User: The target is the protease production enhancer protein from Alphaproteobacteria.

Target sequence: MTAFLIVDDHPLFREALQSAIHRDYPDAVIEEAGSIDLAHEKLASGLDVDLALVDLSMPDTQGFDGLLRLRTAFPRLPLAVVSAMEDPRIVREALTYGIAGFIPKSSRREELGKAIGDIMAGLVYVPEGIEAAEPADQTRTDLVTKLKTLTPQQMRVLQMLRQGLLNKQIAYELGVGETTVKAHVSEILRKLGVYSRTQAVIEAGRIDFSEVLGEDAKA

Starting minibinder: SQRERNARIHRKVAKLLPILEKAVRATGDPKLKRVYERFKKEAPKMPADLAEFHTETTINFLQNVQQ

A model of the two together, with the target as the first chain:
């Protein structure tokens, strides 16, 4: 008996994903959690599943924090990401956390079936065209150089993005309009050479901000 | 204005709902159909950006997995 846990706050999508999984796994038991907190509670209380399918875009998570919480708490549970975010850099970063696979929400039937089958067979599933390359020292150096081009205000915005604040919350914290925050986000993306706020947060998460800021920042 | 943007997005969602319904019916899954009917009633009352995201994401997913 194959059992899955779907962790996604989107009820219609959760049911759509269940429907698609049941086409290839008609006897599968599918458990649901609408948040990382609920998933953690179910697993901690002894829920026994073969694979957890985890969305990255949930309101109680920031970037990969929710995924990492489950990864750390339940190290023997295979985790796969199911996400609308298909940027190869996001995919490669997710894979560095030891997940069992990354499944784009744009997957066709054959790809979804193959992904789950591969993961259940002990393989790591990646979307076609993605290579799990380790970052080079030069890549890290280039990122630090790019981060130093941010204005102090842009660096503050990036730090708040990394903390998971929405544009409205950032605007409130800075005492500016949301349009100003959107302009900061757009310029941050351009300076970092990335295409999404999630990618910007991931890239910045590889670097200690104290290295970039060069200021006396005490914990 | 934000009110005008939200109204435009809700009108877009209303036009997308028949497309989503077709994709849901193609699955033949009665539980998914029931969840869709609940979503259909709730979507006009949701924050506009959320209704749009849920509708578009689910359409895209269902259309892709049916091919």

All structures and binding outcomes here are predicted rather than measured.

What does V35A do in the binder's second helix?

Reply: Predicted binding is much stronger. Alanine keeps valine's contacts with target Leu12 and Glu15, while binder Phe39 now reaches target His10 and binder Phe53 meets target Ser57. The smaller side chain may let the helix settle closer. V35A enters the baseline.

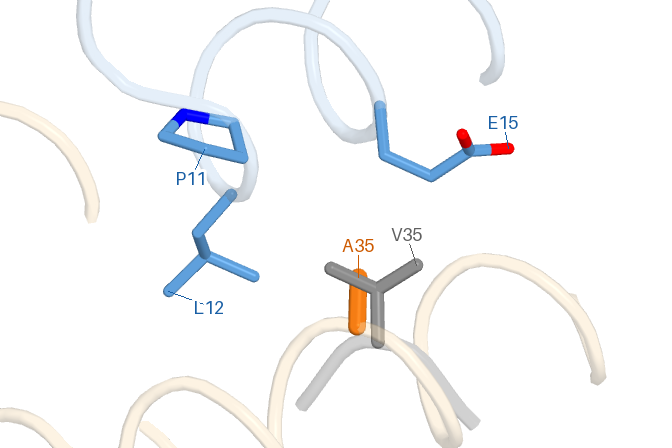
V35A beside target Pro11, Leu12 and Glu15, with the old side chain gray, the new one orange and target residues blue. These views use one predicted model apiece and draw its polar contacts as dashes; the text counts only contacts that most of the models share.

User: What about T27R, in the first helix?

Reply: It ranks far lower and is dropped. Threonine's backbone hydrogen-bonds to target Arg23. Arginine bonds to target Ser19 instead and brings its positive charge close to Arg23, a repulsion that may outweigh the new bonds. Binder Phe53 also loses target Ser57.

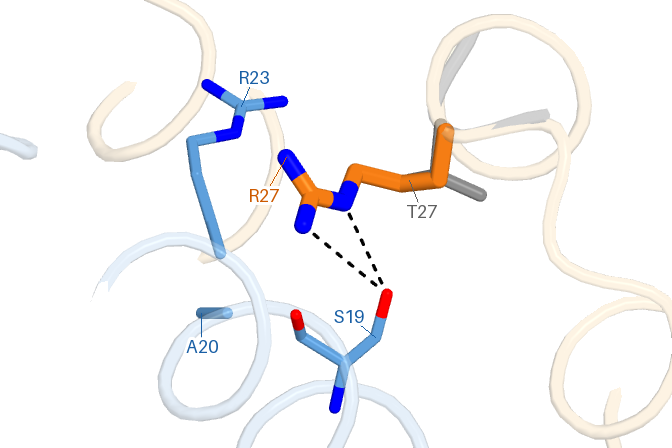
T27R with target Ser19, Ala20 and Arg23.

User: How do Y36I, T57L and F61Y fare together?

Reply: The combination is computed to be highly unfavorable, so the baseline stays. Binder Tyr36 only grazes target Leu12, but on the third helix Thr57 rests against target Lys105, and Phe61 contacts target Phe13, Ala16, Leu17, Ala20, Lys105 and Leu112. The variant cannot be placed reliably. A hydroxyl may suit that largely nonpolar patch poorly, though this trial isolates no single mutation.

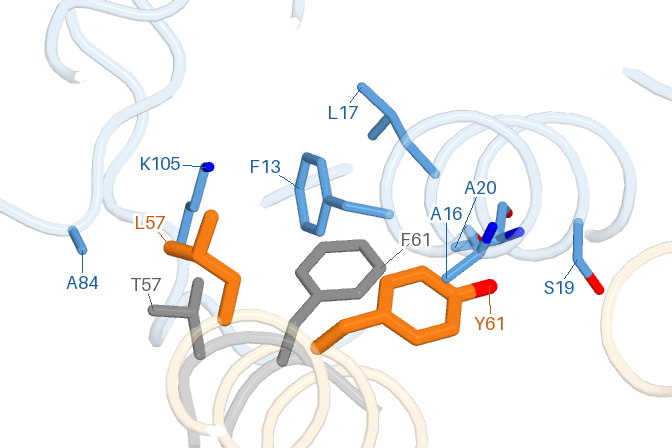
F61Y and T57L overlaid on the earlier design's pose, near target Phe13, Ala16, Leu17 and Lys105.

User: And L32V, F53K and H54Y?

Reply: This set ranks higher, and all three carry forward. On the third helix, Tyr54 stays against target His10, losing histidine's backbone hydrogen bond there but adding packing and hydrogen bonds with target Asp9. Lys53 trades phenylalanine's contacts with target Ser57 and Ala84 for a hydrogen bond to the Ser57 backbone. On the second helix, Val32 keeps target Glu15 but gives up Ala16, and binder Tyr36 settles against target Leu12. The new polar contacts plausibly help, but the credit belongs to the group.

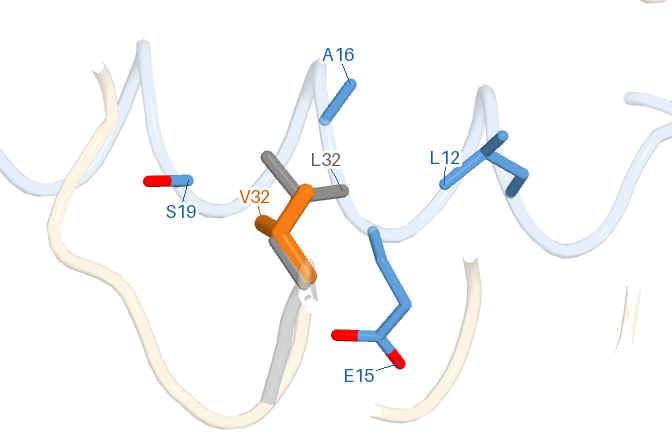
L32V with target Leu12, Glu15, Ala16 and Ser19.

User: What happens with K31L, in the second helix?

Reply: Predicted binding is much weaker, and lysine stays. In the baseline, Lys31 only brushes target Glu15, yet with leucine no dependable binding arrangement emerges. A greasy side chain may be a poor neighbor for that acid, although so faint a contact hardly explains so large a drop.

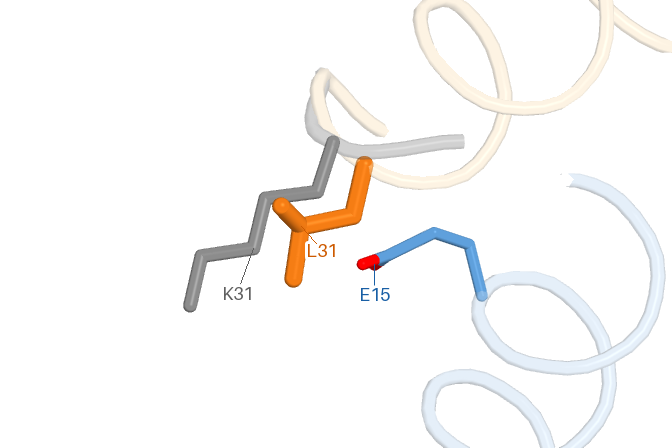
K31L superimposed on the earlier design's pose, beside target Glu15.

User: And K41A, farther along that helix?

Reply: It ranks far lower and is not kept. Neither lysine nor alanine holds a consistent contact with the target. Binder Asn64 even gains hydrogen bonds to the backbones of target Ser106 and Arg109, so the contacts do not explain the loss.

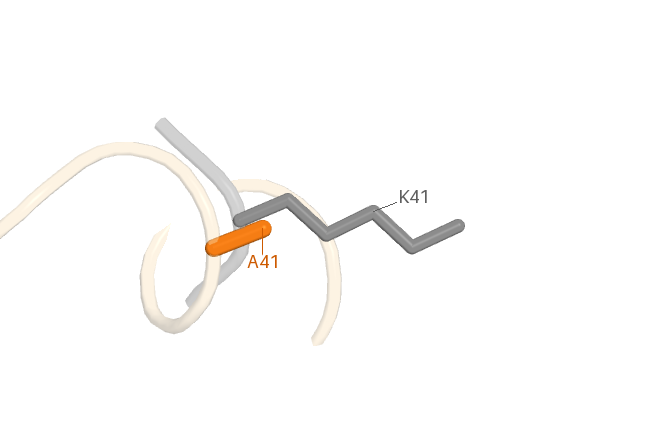
K41A on the binder.

User: What does K33V do on the same helix?

Reply: This mutation is computed to be favorable and joins the baseline. Neither side chain steadily touches the target, and binder Phe61 loses its contact with target Leu112. The interface offers no clear reason for the gain.

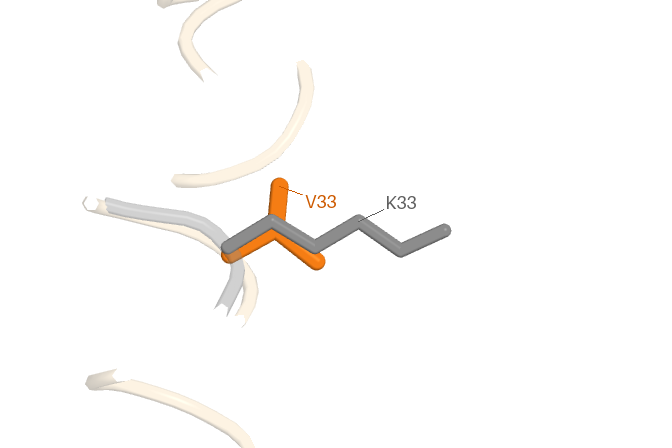
K33V on the binder.

User: How about L62F, in the third helix?

Reply: Predicted binding is weaker, so leucine remains. Both residues lie against target Ala16, but with phenylalanine, Asp29 in the binder's loop loses its hydrogen bond and packing with target Ser19. The larger ring finds no new partner and may nudge that loop away.

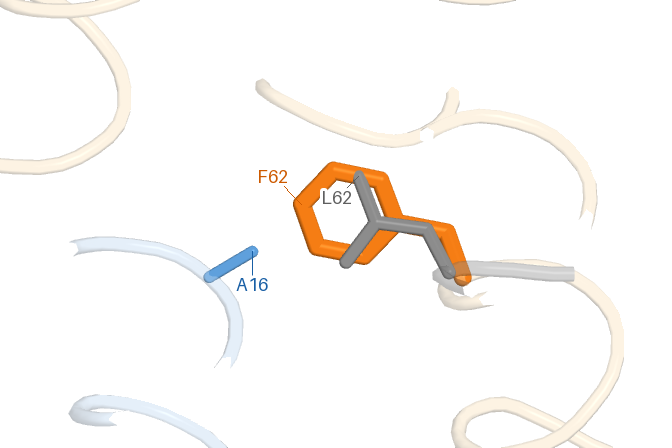
L62F next to target Ala16.

User: What comes of combining K31M, F39Y and L50F?

Reply: The variant ranks far below the baseline and is set aside. Met31 skims target Glu15 as lysine does, Tyr39 keeps phenylalanine's contacts with target His10 and Leu12, and Phe50 loses leucine's faint touch on target Asp9. Elsewhere, binder Lys53 and Thr58 lose their hydrogen bonds to target Ser57 and His10, and binder Tyr54 stops packing against Asp9. These losses may outweigh new contacts from binder Phe61 and Asn64 to target Leu112 and Ser106, but no one mutation can be blamed.

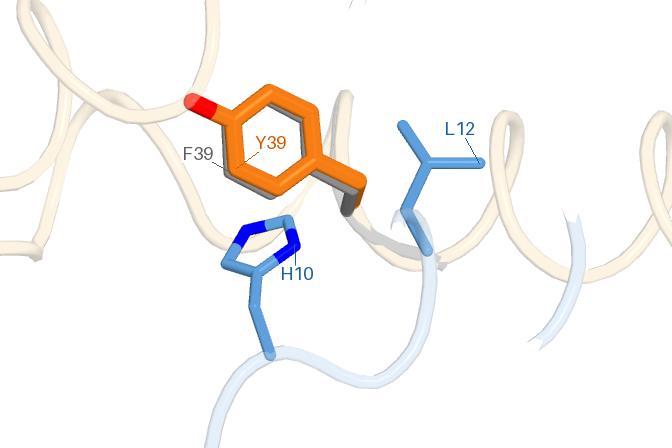
F39Y with target His10 and Leu12.

User: What about K31T, T58V and V65E?

Reply: Together they are computed to be very unfavorable, and none is retained. The variant's placement is uncertain, leaving only the old contacts as clues. Lys31 has little contact with target Glu15. Thr58 sits against target Leu12 and hydrogen-bonds to His10, and valine lacks its hydroxyl. Val65 covers target Ala20, with its backbone bonded to Arg23, and glutamate would bring charge to that small nonpolar contact. Any of the three could contribute.

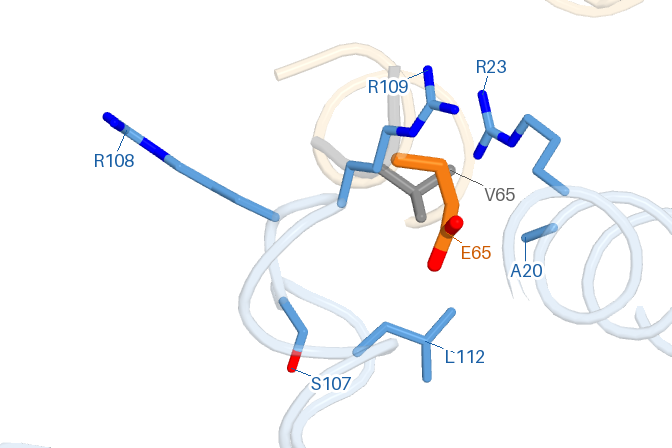
V65E laid onto the earlier design's pose, near target Ala20, Arg23, Arg109 and Leu112.

User: How does F61V do on its own?

Reply: Predicted binding is far weaker, so Phe61 stays. Valine still touches target Phe13, Ala16 and Leu17 but no longer reaches Ala20 or Lys105. Binder Leu20 and Asp29 also lose target Leu12 and Ser19, respectively. New contacts from binder Thr57, Asn60 and Asn64 to target Phe13, Ser106 and Arg109 do not compensate. The patch seems to need a side chain large enough to span it.

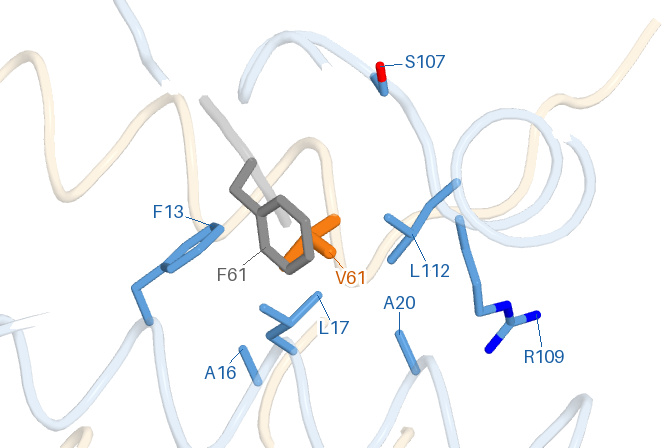
F61V among target Phe13, Ala16, Leu17 and Ala20.

User: What is the effect of K31N?

Reply: It ranks about level with the baseline, which is unchanged. Asparagine, like lysine, only grazes target Glu15, and binder Phe61 regains target Leu112. Alongside the leucine trial, this suggests that the positive charge is dispensable but a hydrophobic replacement is poorly tolerated. The methionine and threonine trials include other mutations and cannot test that idea.

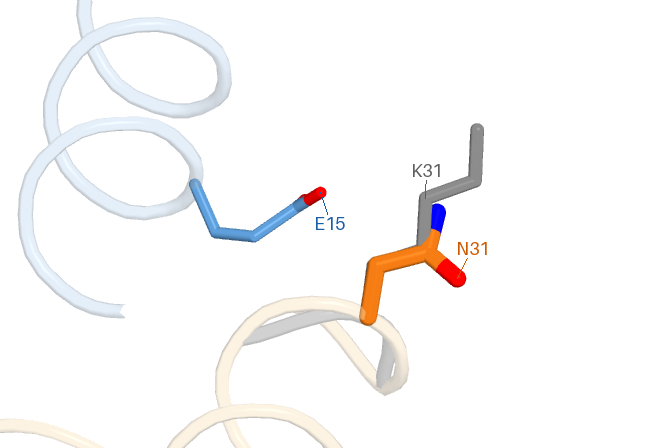
K31N beside target Glu15.

User: And V32R, one position along?

Reply: It is computed to be strongly unfavorable, and valine is kept. Val32 rests against target Glu15, while the arginine variant has no trustworthy bound position. Although arginine can pair with an acid, this site accommodates leucine and valine and may lack room for a long, charged side chain.

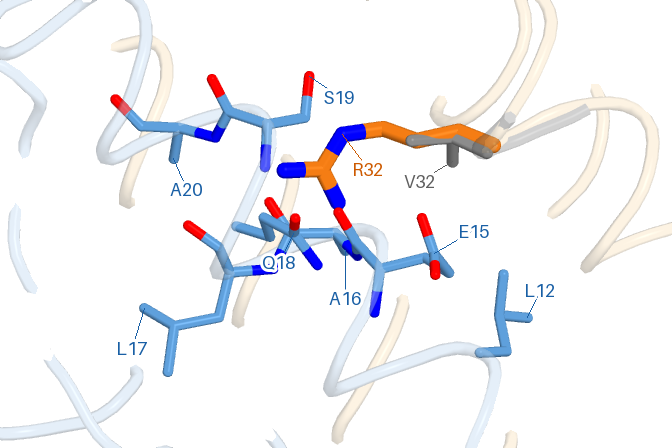
V32R overlaid on the earlier design's pose, near target Leu12, Glu15, Ala16 and Ser19.

User: What does Y54W do?

Reply: Predicted binding is about the same, and Tyr54 stays. Tryptophan keeps the packing against target Asp9 and His10 and adds Pro11, but loses the hydrogen bond to Asp9. The broader ring may offset the missing bond.

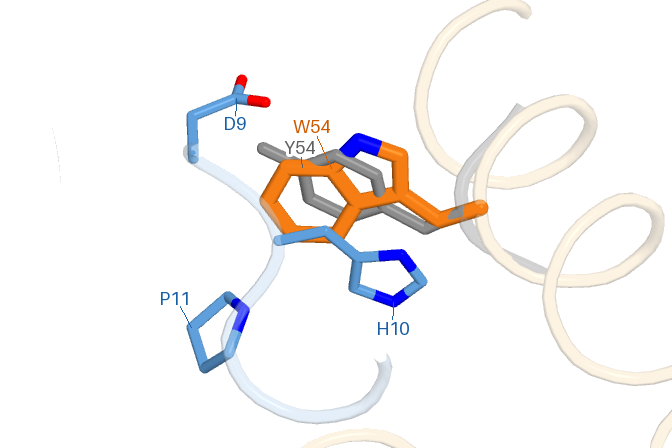
Y54W with target Asp9, His10 and Pro11.

User: How does N60F fare, in the third helix?

Reply: The ranking is essentially unchanged, so the baseline holds. Asparagine barely reaches target Lys105 and Ser106, whereas phenylalanine lies against both. Covering this polar loop with a nonpolar ring apparently brings little benefit.

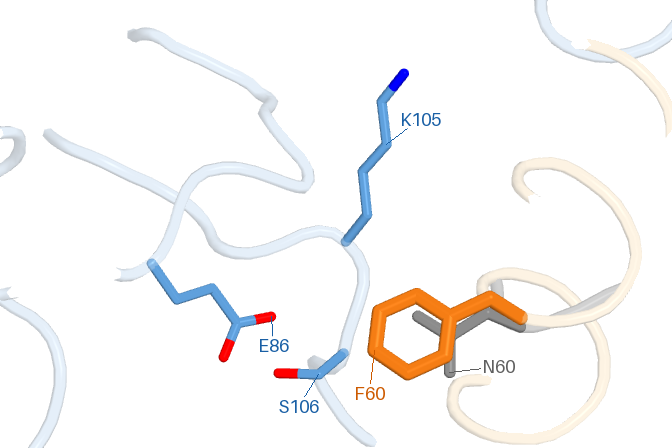
N60F near target Glu86, Lys105 and Ser106.

User: Which design ranks highest overall?

Reply: The one carrying L32V, K33V, V35A, F53K and H54Y. Its predicted binding is much stronger than the starting design's, and its interface is modelled with confidence.

Final sequence: SQRERNARIHRKVAKLLPILEKAVRATGDPKVVRAYERFKKEAPKMPADLAEKYTETTINFLQNVQQ

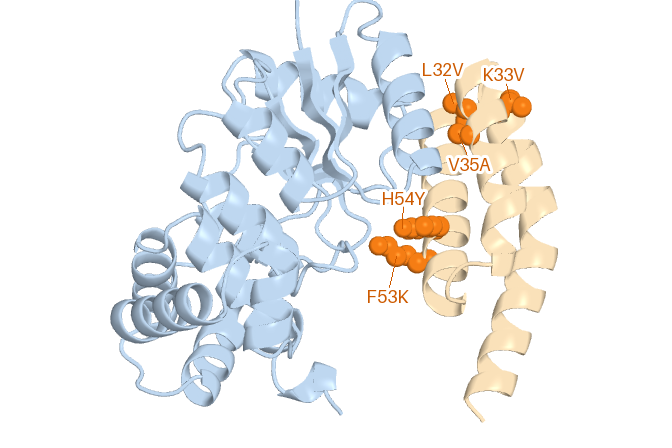
The whole final complex, with the target pale blue, the binder pale orange and side chains that differ from the start as orange spheres.

User: What does this target want from a binder?

Reply: The predictions favor a large nonpolar ring at binder position 61, spanning target Phe13, Ala16, Leu17, Ala20 and Lys105, with aliphatic Leu62 and Val65 beside it on the binder. Around target Leu12 and Glu15, they favor a small alanine at binder position 35, accompanied by Leu20, compact Val32 and the rings of Tyr36 and Phe39.

Hydrogen bonds border this packing: binder Asp29 to target Ser19, binder Lys53 to the backbone of target Ser57, binder Tyr54 to target Asp9, and binder Thr58 to target His10. In the binder, tryptophan serves about equally well at 54, as do asparagine at 31 and phenylalanine at 60. Val33 and Lys41 are preferred for reasons the contacts do not reveal.

The predictions argue against arginine at binder position 27, near target Arg23, and against arginine at 32, leucine at 31, added bulk at 35 or 62, and shrinking Phe61 to valine.